# Substitutions in a minibinder against a MaoC-like domain-containing protein

The target is a MaoC-like domain-containing protein from Pseudomonadota.

Target sequence: MSNVRMGRHAIAYDELVVGERYEGSARTLTQTDLSLACMLSGDWHPIHADVEFCRAAGMPGPMFQGPYGILLAMGMATQLPVFADPVVGATGLAQWRYRRPLRVGDTVHVRATINGKRVTSDGQRAIVDRRFELLGPDGESFQEGYGGTMLRLSSRGEQS

Starting binder sequence: SYSERRFRKFVRNALRKQGLDVDDEEFDKVIAKLRKKFSSDDGGSIYDVELKDVDGETRTLRLEF

In silico complex, binder last:
């Protein structure tokens, strides 16, 4: 599948195949990521910020706030094939699940699967639904969920 | 130890805020269940622990991180 798109990453709506999977590059989470997650979220609970508290709780170390995984997955998803049709915007996230805690030293990558696609009733736009998985090197899921993207179809489209 | 007392106090406060009143034996069981969940890497960010309150009712402590 990925070999077909070598040299071009834009995928037209009609070329999207339900069930196709795309994987991004991996990245290792650092102490800087954890400090920034605390700063941006405002969540300084000791479970995220205090190594000794975490040891007392039976943890190997502080965990990231759960929603940081969403931010990370969506950011890493920008490495995936870009839609050829103009993007109107994201439609939302659904059914997001936290499977394993993220910690400093974890290496993760994102995998997206085309879950569905449909043209709106006026024929001018489409919605592409994708399943996202934030995966470790063992293939196990840290987090997973669904996200939709609305496209403007080229038969009517001007870039916004 | 200091960190042990802080962790136990955190759990006590969480129980109080959720209106969950437990005796000392049940409190120790809650602590043990939480430690097991935290050490196993299968909890994610939401941890539910079942307990028996002082009236014998089965209740749930929910911790979200």
């Amino acid at each position: 599948m990925s070999n077909v798109r070598m040299g071009r990453h834009a995928i037209a709506y009609d070329e999207l195949v339900v069930g196709e999977r795309y994987e991004g590059s991996a990245r290792t989470l650092t102490q800087t990521d954890l400090s920034l997650a605390c700063m941006l979220s405002g969540d300084w609970h000791p479970i995220h910020a205090d190594v000794e508290f975490c040891r007392a709780a039976g943890m190997p170390g502080p965990m990231f706030q759960g929603p940081y995984g969403i931010l990370l997955a969506m950011g890493m998803a920008t490495q995936l094939p870009v839609f050829a049709d103009p993007v109107v915007g994201a439609t939302g996230l659904a059914q997001w699940r936290y499977r394993r805690p993220l910690r400093v030293g974890d290496t993760v990558h994102v995998r997206a699967t085309i879950n569905g696609k449909r043209v709106t009733s006026d024929g001018q736009r489409a919605i592409v639904d994708r399943r996202f998985e934030l995966l470790g090197p063992d293939g196990e899921s840290f987090q997973e969920g669904y996200g939709g993207t609305m496209l403007r179809l080229s038969s009517r489209g001007e870039q916004s | 130890s200091y960190s042990e007392r802080r962790f136990r106090k955190f759990v006590r406060n969480a129980l109080r805020k959720q209106g969950l009143d437990v005796d000392d034996e049940e409190f120790d069981k809650v602590i043990a269940k939480l430690r097991k969940k935290f050490s196993s890497d299968d909890g994610g960010s939401i941890y539910d622990v079942e307990l028996k309150d002082v009236d014998g009712e089965t209740r749930t402590l929910r911790l979200e991180f």

Every structure and binding effect described here is a computational prediction, not a measurement.

## 1. S39->E + F65->L

S39->E + F65->L is predicted to be unfavorable for binding the target. In the starting binder, S39 on helix 2 grazes target G58, while the C-terminal F65 rests against target H45 and I47 and hydrogen-bonds to H48 through its backbone. The candidate cannot be placed reliably. Losing the aromatic ring is a plausible cause, but so is the added charge. The starting sequence remains the working design.

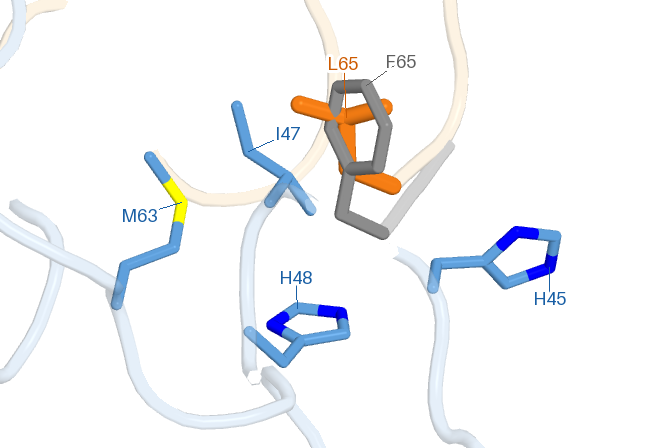
Binder F65->L, with the old side chain in gray, the new one in orange, and target H45, I47, H48 and M63 in blue. Each close-up shows one of several predicted models, with close polar atoms joined by dashes; the text counts only contacts that most of the models share.

## 2. S3->G

Computed for S3->G: tighter binding to the target. Serine on binder helix 1 sits against target E52, whereas glycine only skims E52, F53 and A56. Neighboring binder Y2 now hydrogen-bonds to target D50 and lies against D50 and E52, although binder F65 loses its bond to target H48. Removing the side chain may give the tyrosine room to settle. S3->G enters the working design.

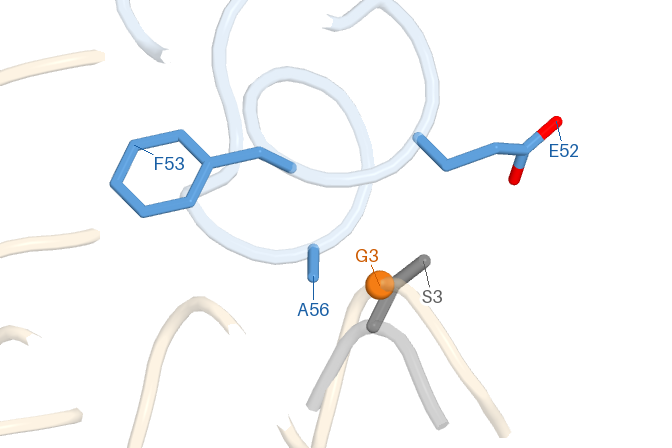
Binder S3->G beside target E52, F53 and A56.

## 3. S39->A

S39->A appears inconsequential for predicted binding. Serine and alanine at this helix 2 position both make only glancing contact with target G58, suggesting that the hydroxyl contributes little. The substitution is not kept.

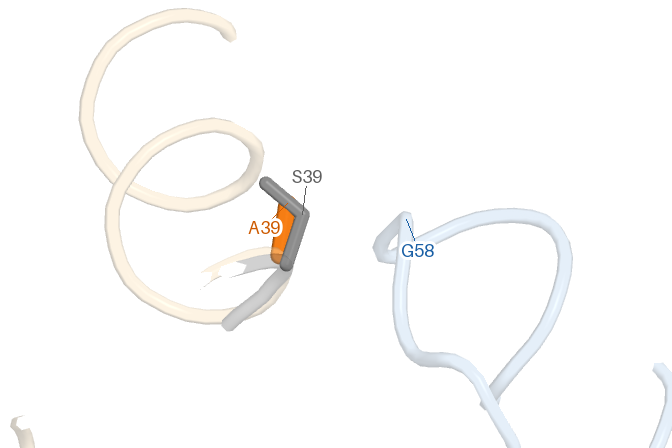
Binder S39->A beside target G58.

## 4. D41->W + F65->K

D41->W + F65->K on the binder: predicted binding is sharply down against the working design. Binder loop residue D41 ordinarily touches target P101 and forms a salt bridge with R103, while binder F65 covers target H45 and I47. The candidate has no dependable bound arrangement. Trading a charge pair for a bulky ring could hurt, as could placing lysine by a partly nonpolar patch. Neither is kept.

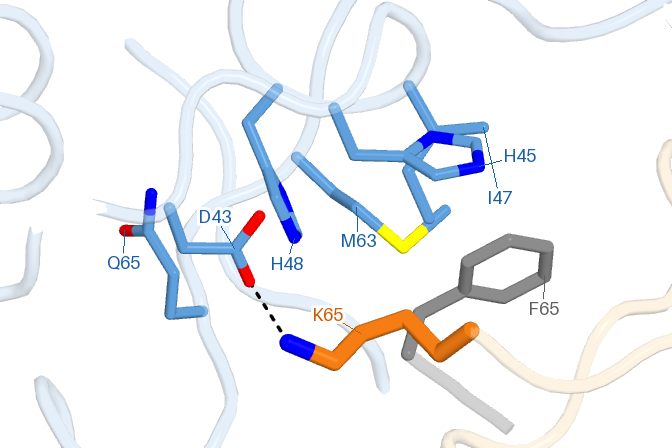
Binder F65->K with target D43, H45, I47, H48, M63 and Q65.

## 5. E4->T + R35->Q

As modelled, E4->T + R35->Q in the binder leaves binding about as it is. Position 4 on helix 1 stays at the fringe of target A56. On helix 2, glutamine preserves arginine's hydrogen bond to the target A56 backbone and its contact with A57, so a positive charge seems dispensable here. Binder F38 gains contact with target M63, and binder R6 loses its packing against target D50. The working design is unchanged.

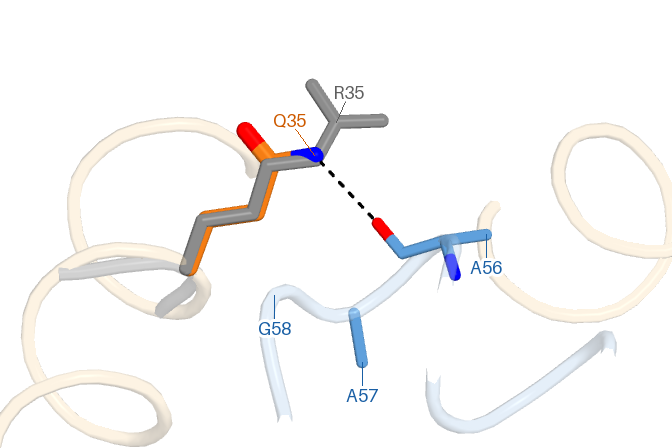
Binder R35->Q near target A56, A57 and G58.

## 6. Y47->V

Y47->V is unfavorable for predicted binding. The tyrosine on binder strand 1 lightly brushes target M63 and P101, while valine makes no lasting contact. Binder R6 also stops packing against target D50. Valine is probably too short to span the gap, so even this light contact may have value. Y47 stays.

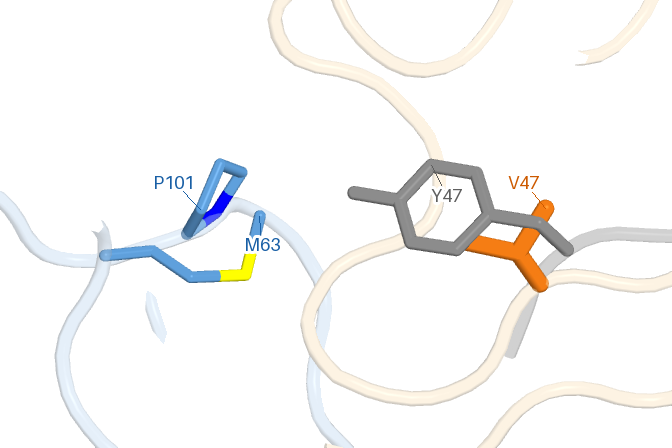
Binder Y47->V with target M63 and P101.

## 7. S39->A + D42->E

Computed for S39->A + D42->E: essentially unaltered binding. Binder position 39 still grazes target G58, and loop position 42 remains marginal to target R99. Packing between binder R6 and target D50 is lost. The longer acid finds no new salt bridge, which may be why it adds nothing. Neither substitution is carried forward.

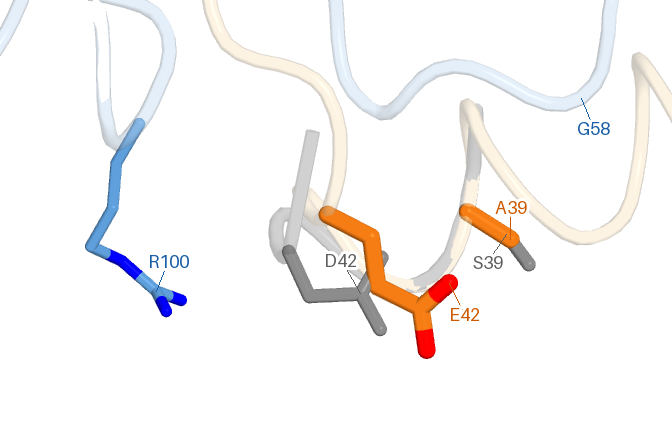
Binder D42->E and S39->A with target G58 and R100.

## 8. F7->N

F7->N appears severely detrimental to predicted binding. On binder helix 1, F7 lies across target F53, A56 and A57, a nonpolar patch on a helix. With asparagine, the binder's placement becomes uncertain. A small polar amide is presumably a poor replacement for a broad hydrophobic ring. F7 is retained.

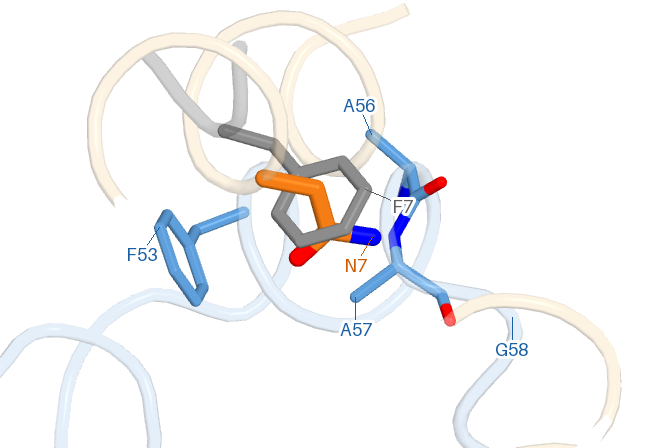
Binder F7->N, laid onto the earlier design's pose, with target F53, A56, A57 and G58.

## 9. D41->N

D41->N on the binder: predicted binding is about level with the working design. The loop residue still touches target P101, and its salt bridge with target R103 becomes a hydrogen bond. A neutral polar group of similar size seems to serve this arginine adequately. The working design keeps D41.

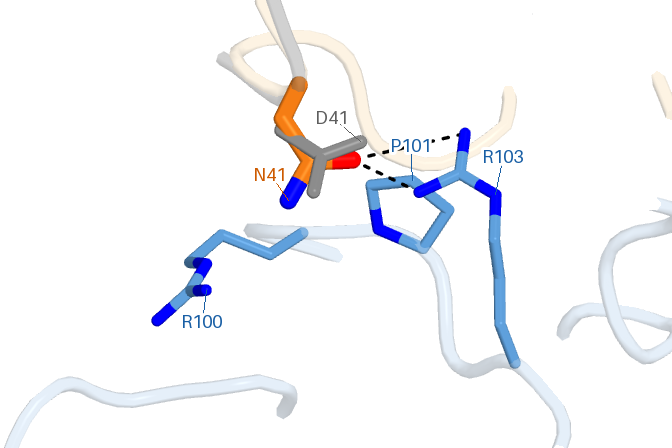
Binder D41->N near target R100, P101 and R103.

## 10. Y2->H + R35->L

In the prediction, Y2->H + R35->L greatly weakens binding to the target. Histidine on helix 1 keeps neither tyrosine's hydrogen bond to target D50 nor its packing against D50 and E52. Leucine on helix 2 still meets target A57, but its side chain cannot hydrogen-bond to the A56 backbone. Binder R6 also loses packing against target D50. Either substitution could account for the decline, and both are dropped.

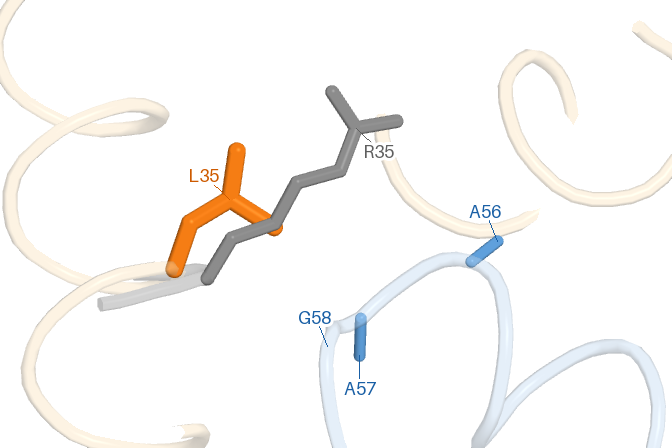
Binder R35->L near target A56, A57 and G58.

## 11. F65->E

F65->E is predicted to be highly unfavorable. The binder's terminal ring normally leans on target H45 and I47, and with glutamate no trustworthy pose emerges. This single substitution shows that the position matters in its own right, probably because a carboxylate is costly to bury and cannot replace the ring's nonpolar surface. F65 stays.

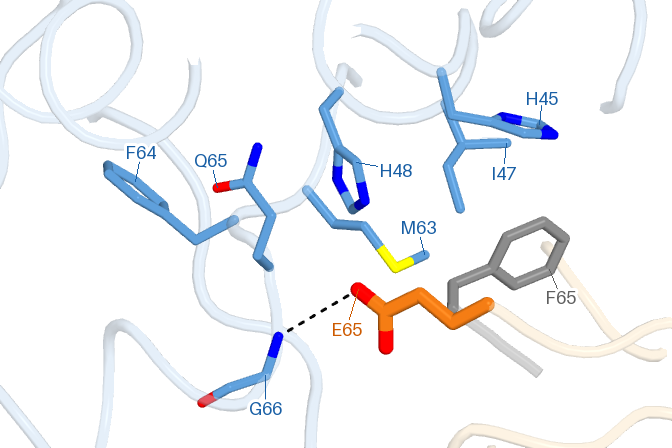
Binder F65->E with target H45, I47, H48 and M63 through G66.

## 12. L34->M + S45->A

Computed for L34->M + S45->A: weaker binding to the target. Binder position 34 on helix 2 still just reaches target A57, and loop position 45 still sits against target Y98. These unchanged contacts do not explain the loss or show which substitution causes it. Neither is adopted.

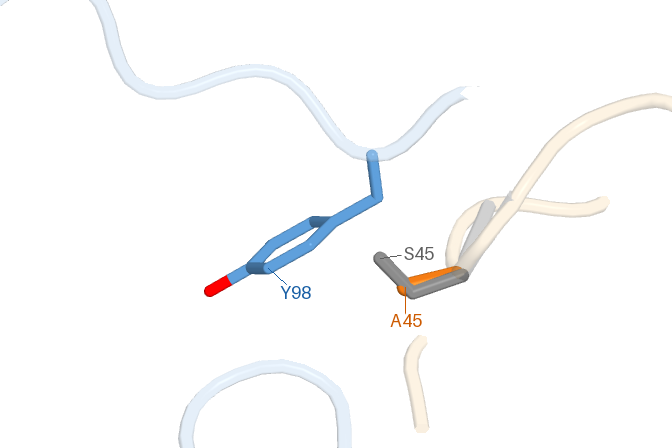
Binder S45->A beside target Y98.

## 13. F7->I

F7->I appears strongly detrimental to modelled binding. Isoleucine keeps this helix 1 position hydrophobic, yet the candidate cannot be positioned with confidence. Together with F7->N, this suggests that target F53, A56 and A57 call for the reach and flat shape of phenylalanine as well as its nonpolar character. The working design keeps F7.

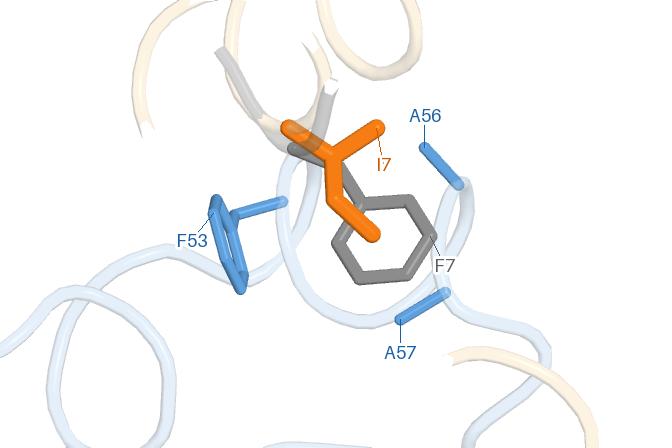
Binder F7->I with target F53, A56 and A57.

## 14. R35->K + F38->M

R35->K + F38->M on binder helix 2: expected binding is down against the working design. Lysine keeps the charge and the contact with target A57 but loses the hydrogen bond to the A56 backbone. Methionine meets target I47, A57 and M59 as phenylalanine does, and binder S39 settles against target G58. The missing bond may be responsible, though a flexible chain replacing a rigid ring could also cost something. Neither is kept.

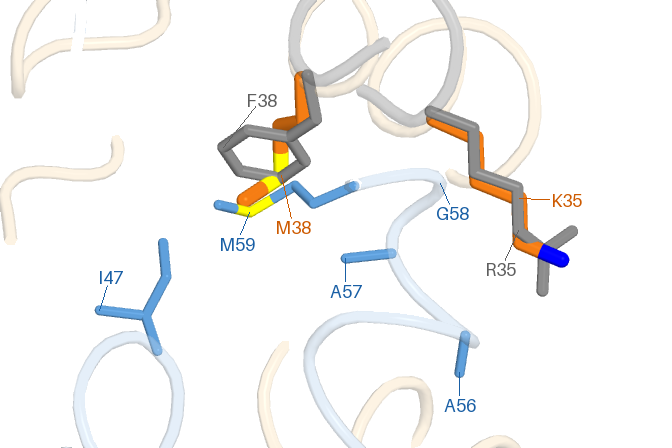
Binder F38->M and R35->K with target I47, A56, A57, G58 and M59.

## 15. G3->P + F38->Y

As computed, G3->P + F38->Y in the binder weakens binding by a wide margin. In the working design, G3 skims target E52, F53 and A56, and binder F38 nestles among target I47, A57 and M59. The candidate's pose is too uncertain to interpret. Proline might crowd the start of helix 1, or tyrosine's hydroxyl might fit poorly among nonpolar neighbors. Both are set aside.

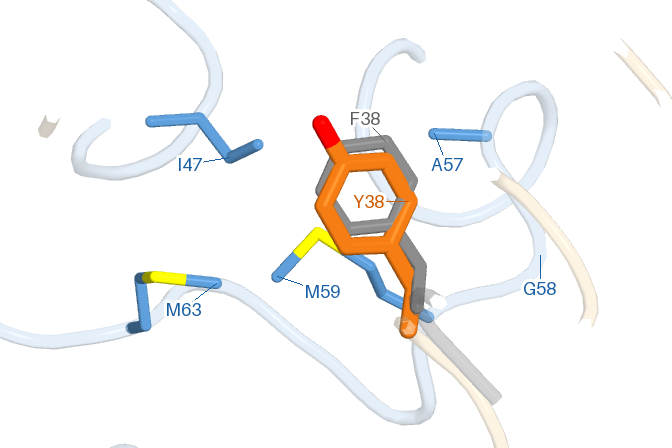
Binder F38->Y with target I47, A57, G58, M59 and M63.

## 16. R6->M

R6->M has no appreciable predicted effect on binding. Arginine on binder helix 1 contacts target P46, D50 and F53 and forms a salt bridge with D50, whereas methionine merely brushes F53. The contacts do not explain why so much can be lost so cheaply; perhaps the salt bridge only just repays the cost of shedding water. R6 stays.

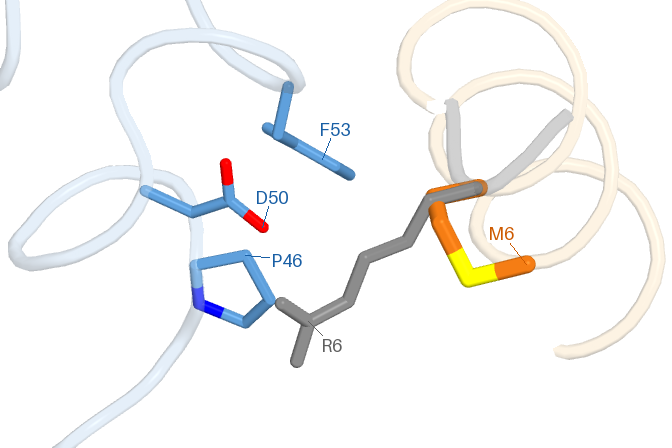
Binder R6->M near target P46, D50 and F53.

## 17. G44->I

Computed for G44->I: weaker binding to the target. This binder loop glycine lies lightly along target M63 and Y98 through P101, while isoleucine keeps only a faint contact with Y98. Binder Y2 also loses its packing against target D50 and E52. A branched side chain may prevent the loop from bending or approaching as glycine allows. G44 is retained.

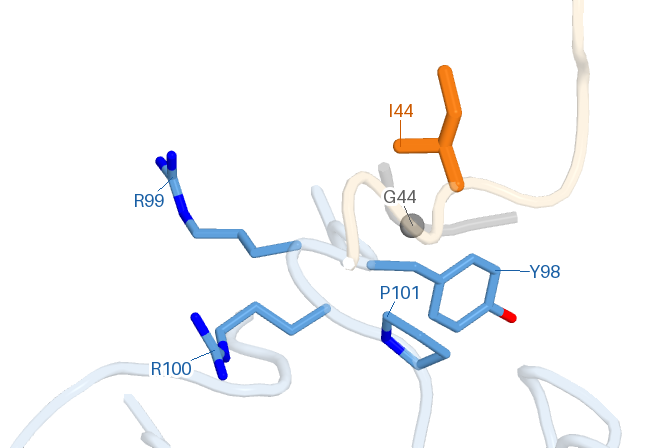
Binder G44->I with target Y98, R99, R100 and P101.

## 18. E4->T + S45->N

E4->T + S45->N appears highly beneficial to predicted binding. Binder position 4 still only grazes target A56. In the loop, asparagine keeps serine's contact with target Y98, reaches G66 and hydrogen-bonds to the F64 backbone. The binder's backbone also gains hydrogen bonds from G44 to the target R99 backbone and from F65 to target H48, while binder R6 loses packing against target D50.

N45 is the likelier source of the gain, since its longer amide may anchor the loop and E4->T brings no evident benefit in candidate 5. Neither substitution is tested alone, however. Both enter the working design.

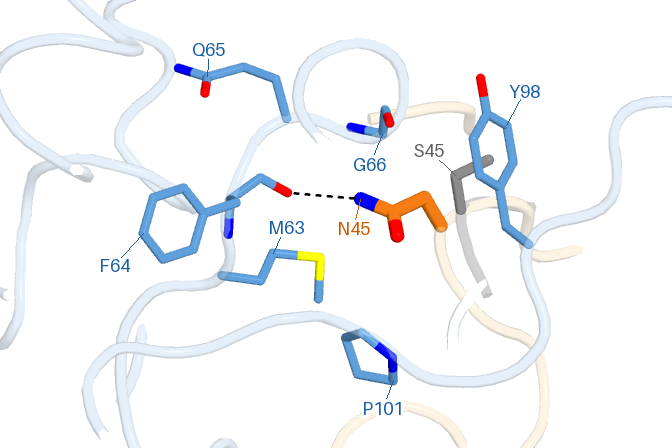
Binder S45->N with target M63, F64, Q65, G66, Y98 and P101.

## 19. N45->T + F65->Y

N45->T + F65->Y on the binder: predicted binding is far below that of the working design. Threonine retains target Y98 but loses G66 and the bond to the F64 backbone. Tyrosine retains target I47 but loses H45 and the terminal backbone's bonds to target H48 and G66. Binder G44 and Y47 also let go of target R99 and M63, respectively. Threonine may be too short, or tyrosine's hydroxyl may displace the terminus. Neither is kept.

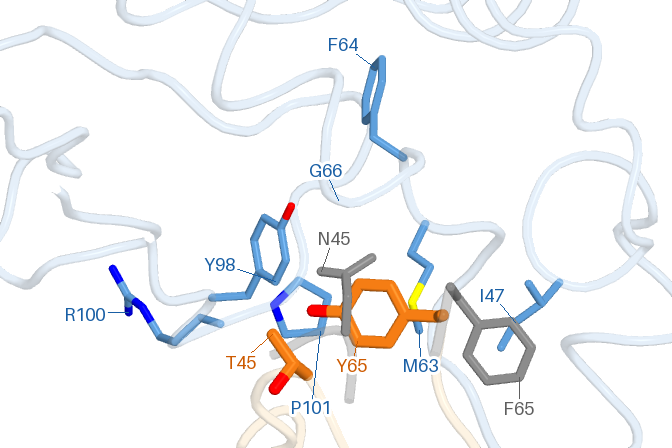
Binder F65->Y and N45->T with target I47, M63, F64, G66, Y98, R100 and P101.

## The final design

The best design is candidate 18, carrying S3->G + E4->T + S45->N. It is predicted to bind far better than the starting sequence, and its interface is modelled with confidence.

Final binder sequence: SYGTRRFRKFVRNALRKQGLDVDDEEFDKVIAKLRKKFSSDDGGNIYDVELKDVDGETRTLRLEF

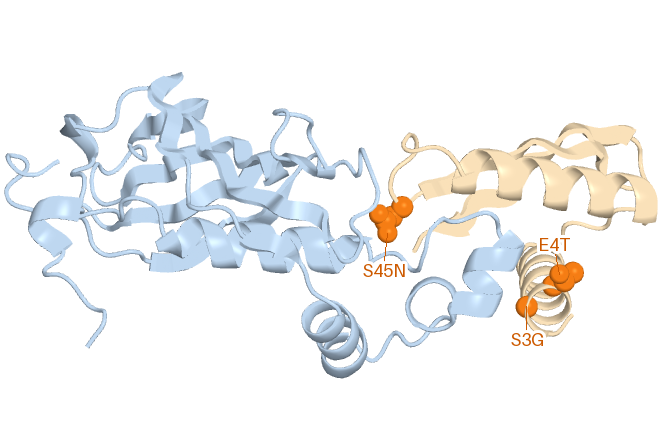
The whole final complex, with the target in pale blue, the binder in pale orange and the side chains that differ from the start as orange spheres.

## What this target wants from a binder

The predictions favor phenylalanines over the target's nonpolar surface: binder F7 on target F53, A56 and A57, and binder F65 on target H45 and I47. Asparagine or isoleucine at 7 and glutamate at 65 are each very costly. Binder F38, against target I47, A57 and M59, also seems worth keeping, although it is changed only in paired substitutions. Binder F10 covers target H45 and F53 but is untested. Near target M63, binder position 47 does better with tyrosine than with valine.

Around these rings, the predictions favor polar side chains that reach the target backbone: arginine or glutamine at binder 35 for target A56, and asparagine at binder 45 for target F64. Both preferences are inferred from paired substitutions. Glycine suits binder position 3, where it accompanies contact between binder Y2 and target D50 and E52, and binder position 44, where the loop meets the target R99 backbone.

Individual salt bridges seem less important, since R6->M and D41->N each leave predicted binding about the same. The changes to avoid, by these predictions, are replacing the central phenylalanines, adding bulk at the close-fitting glycines and giving up hydrogen bonds to the target backbone.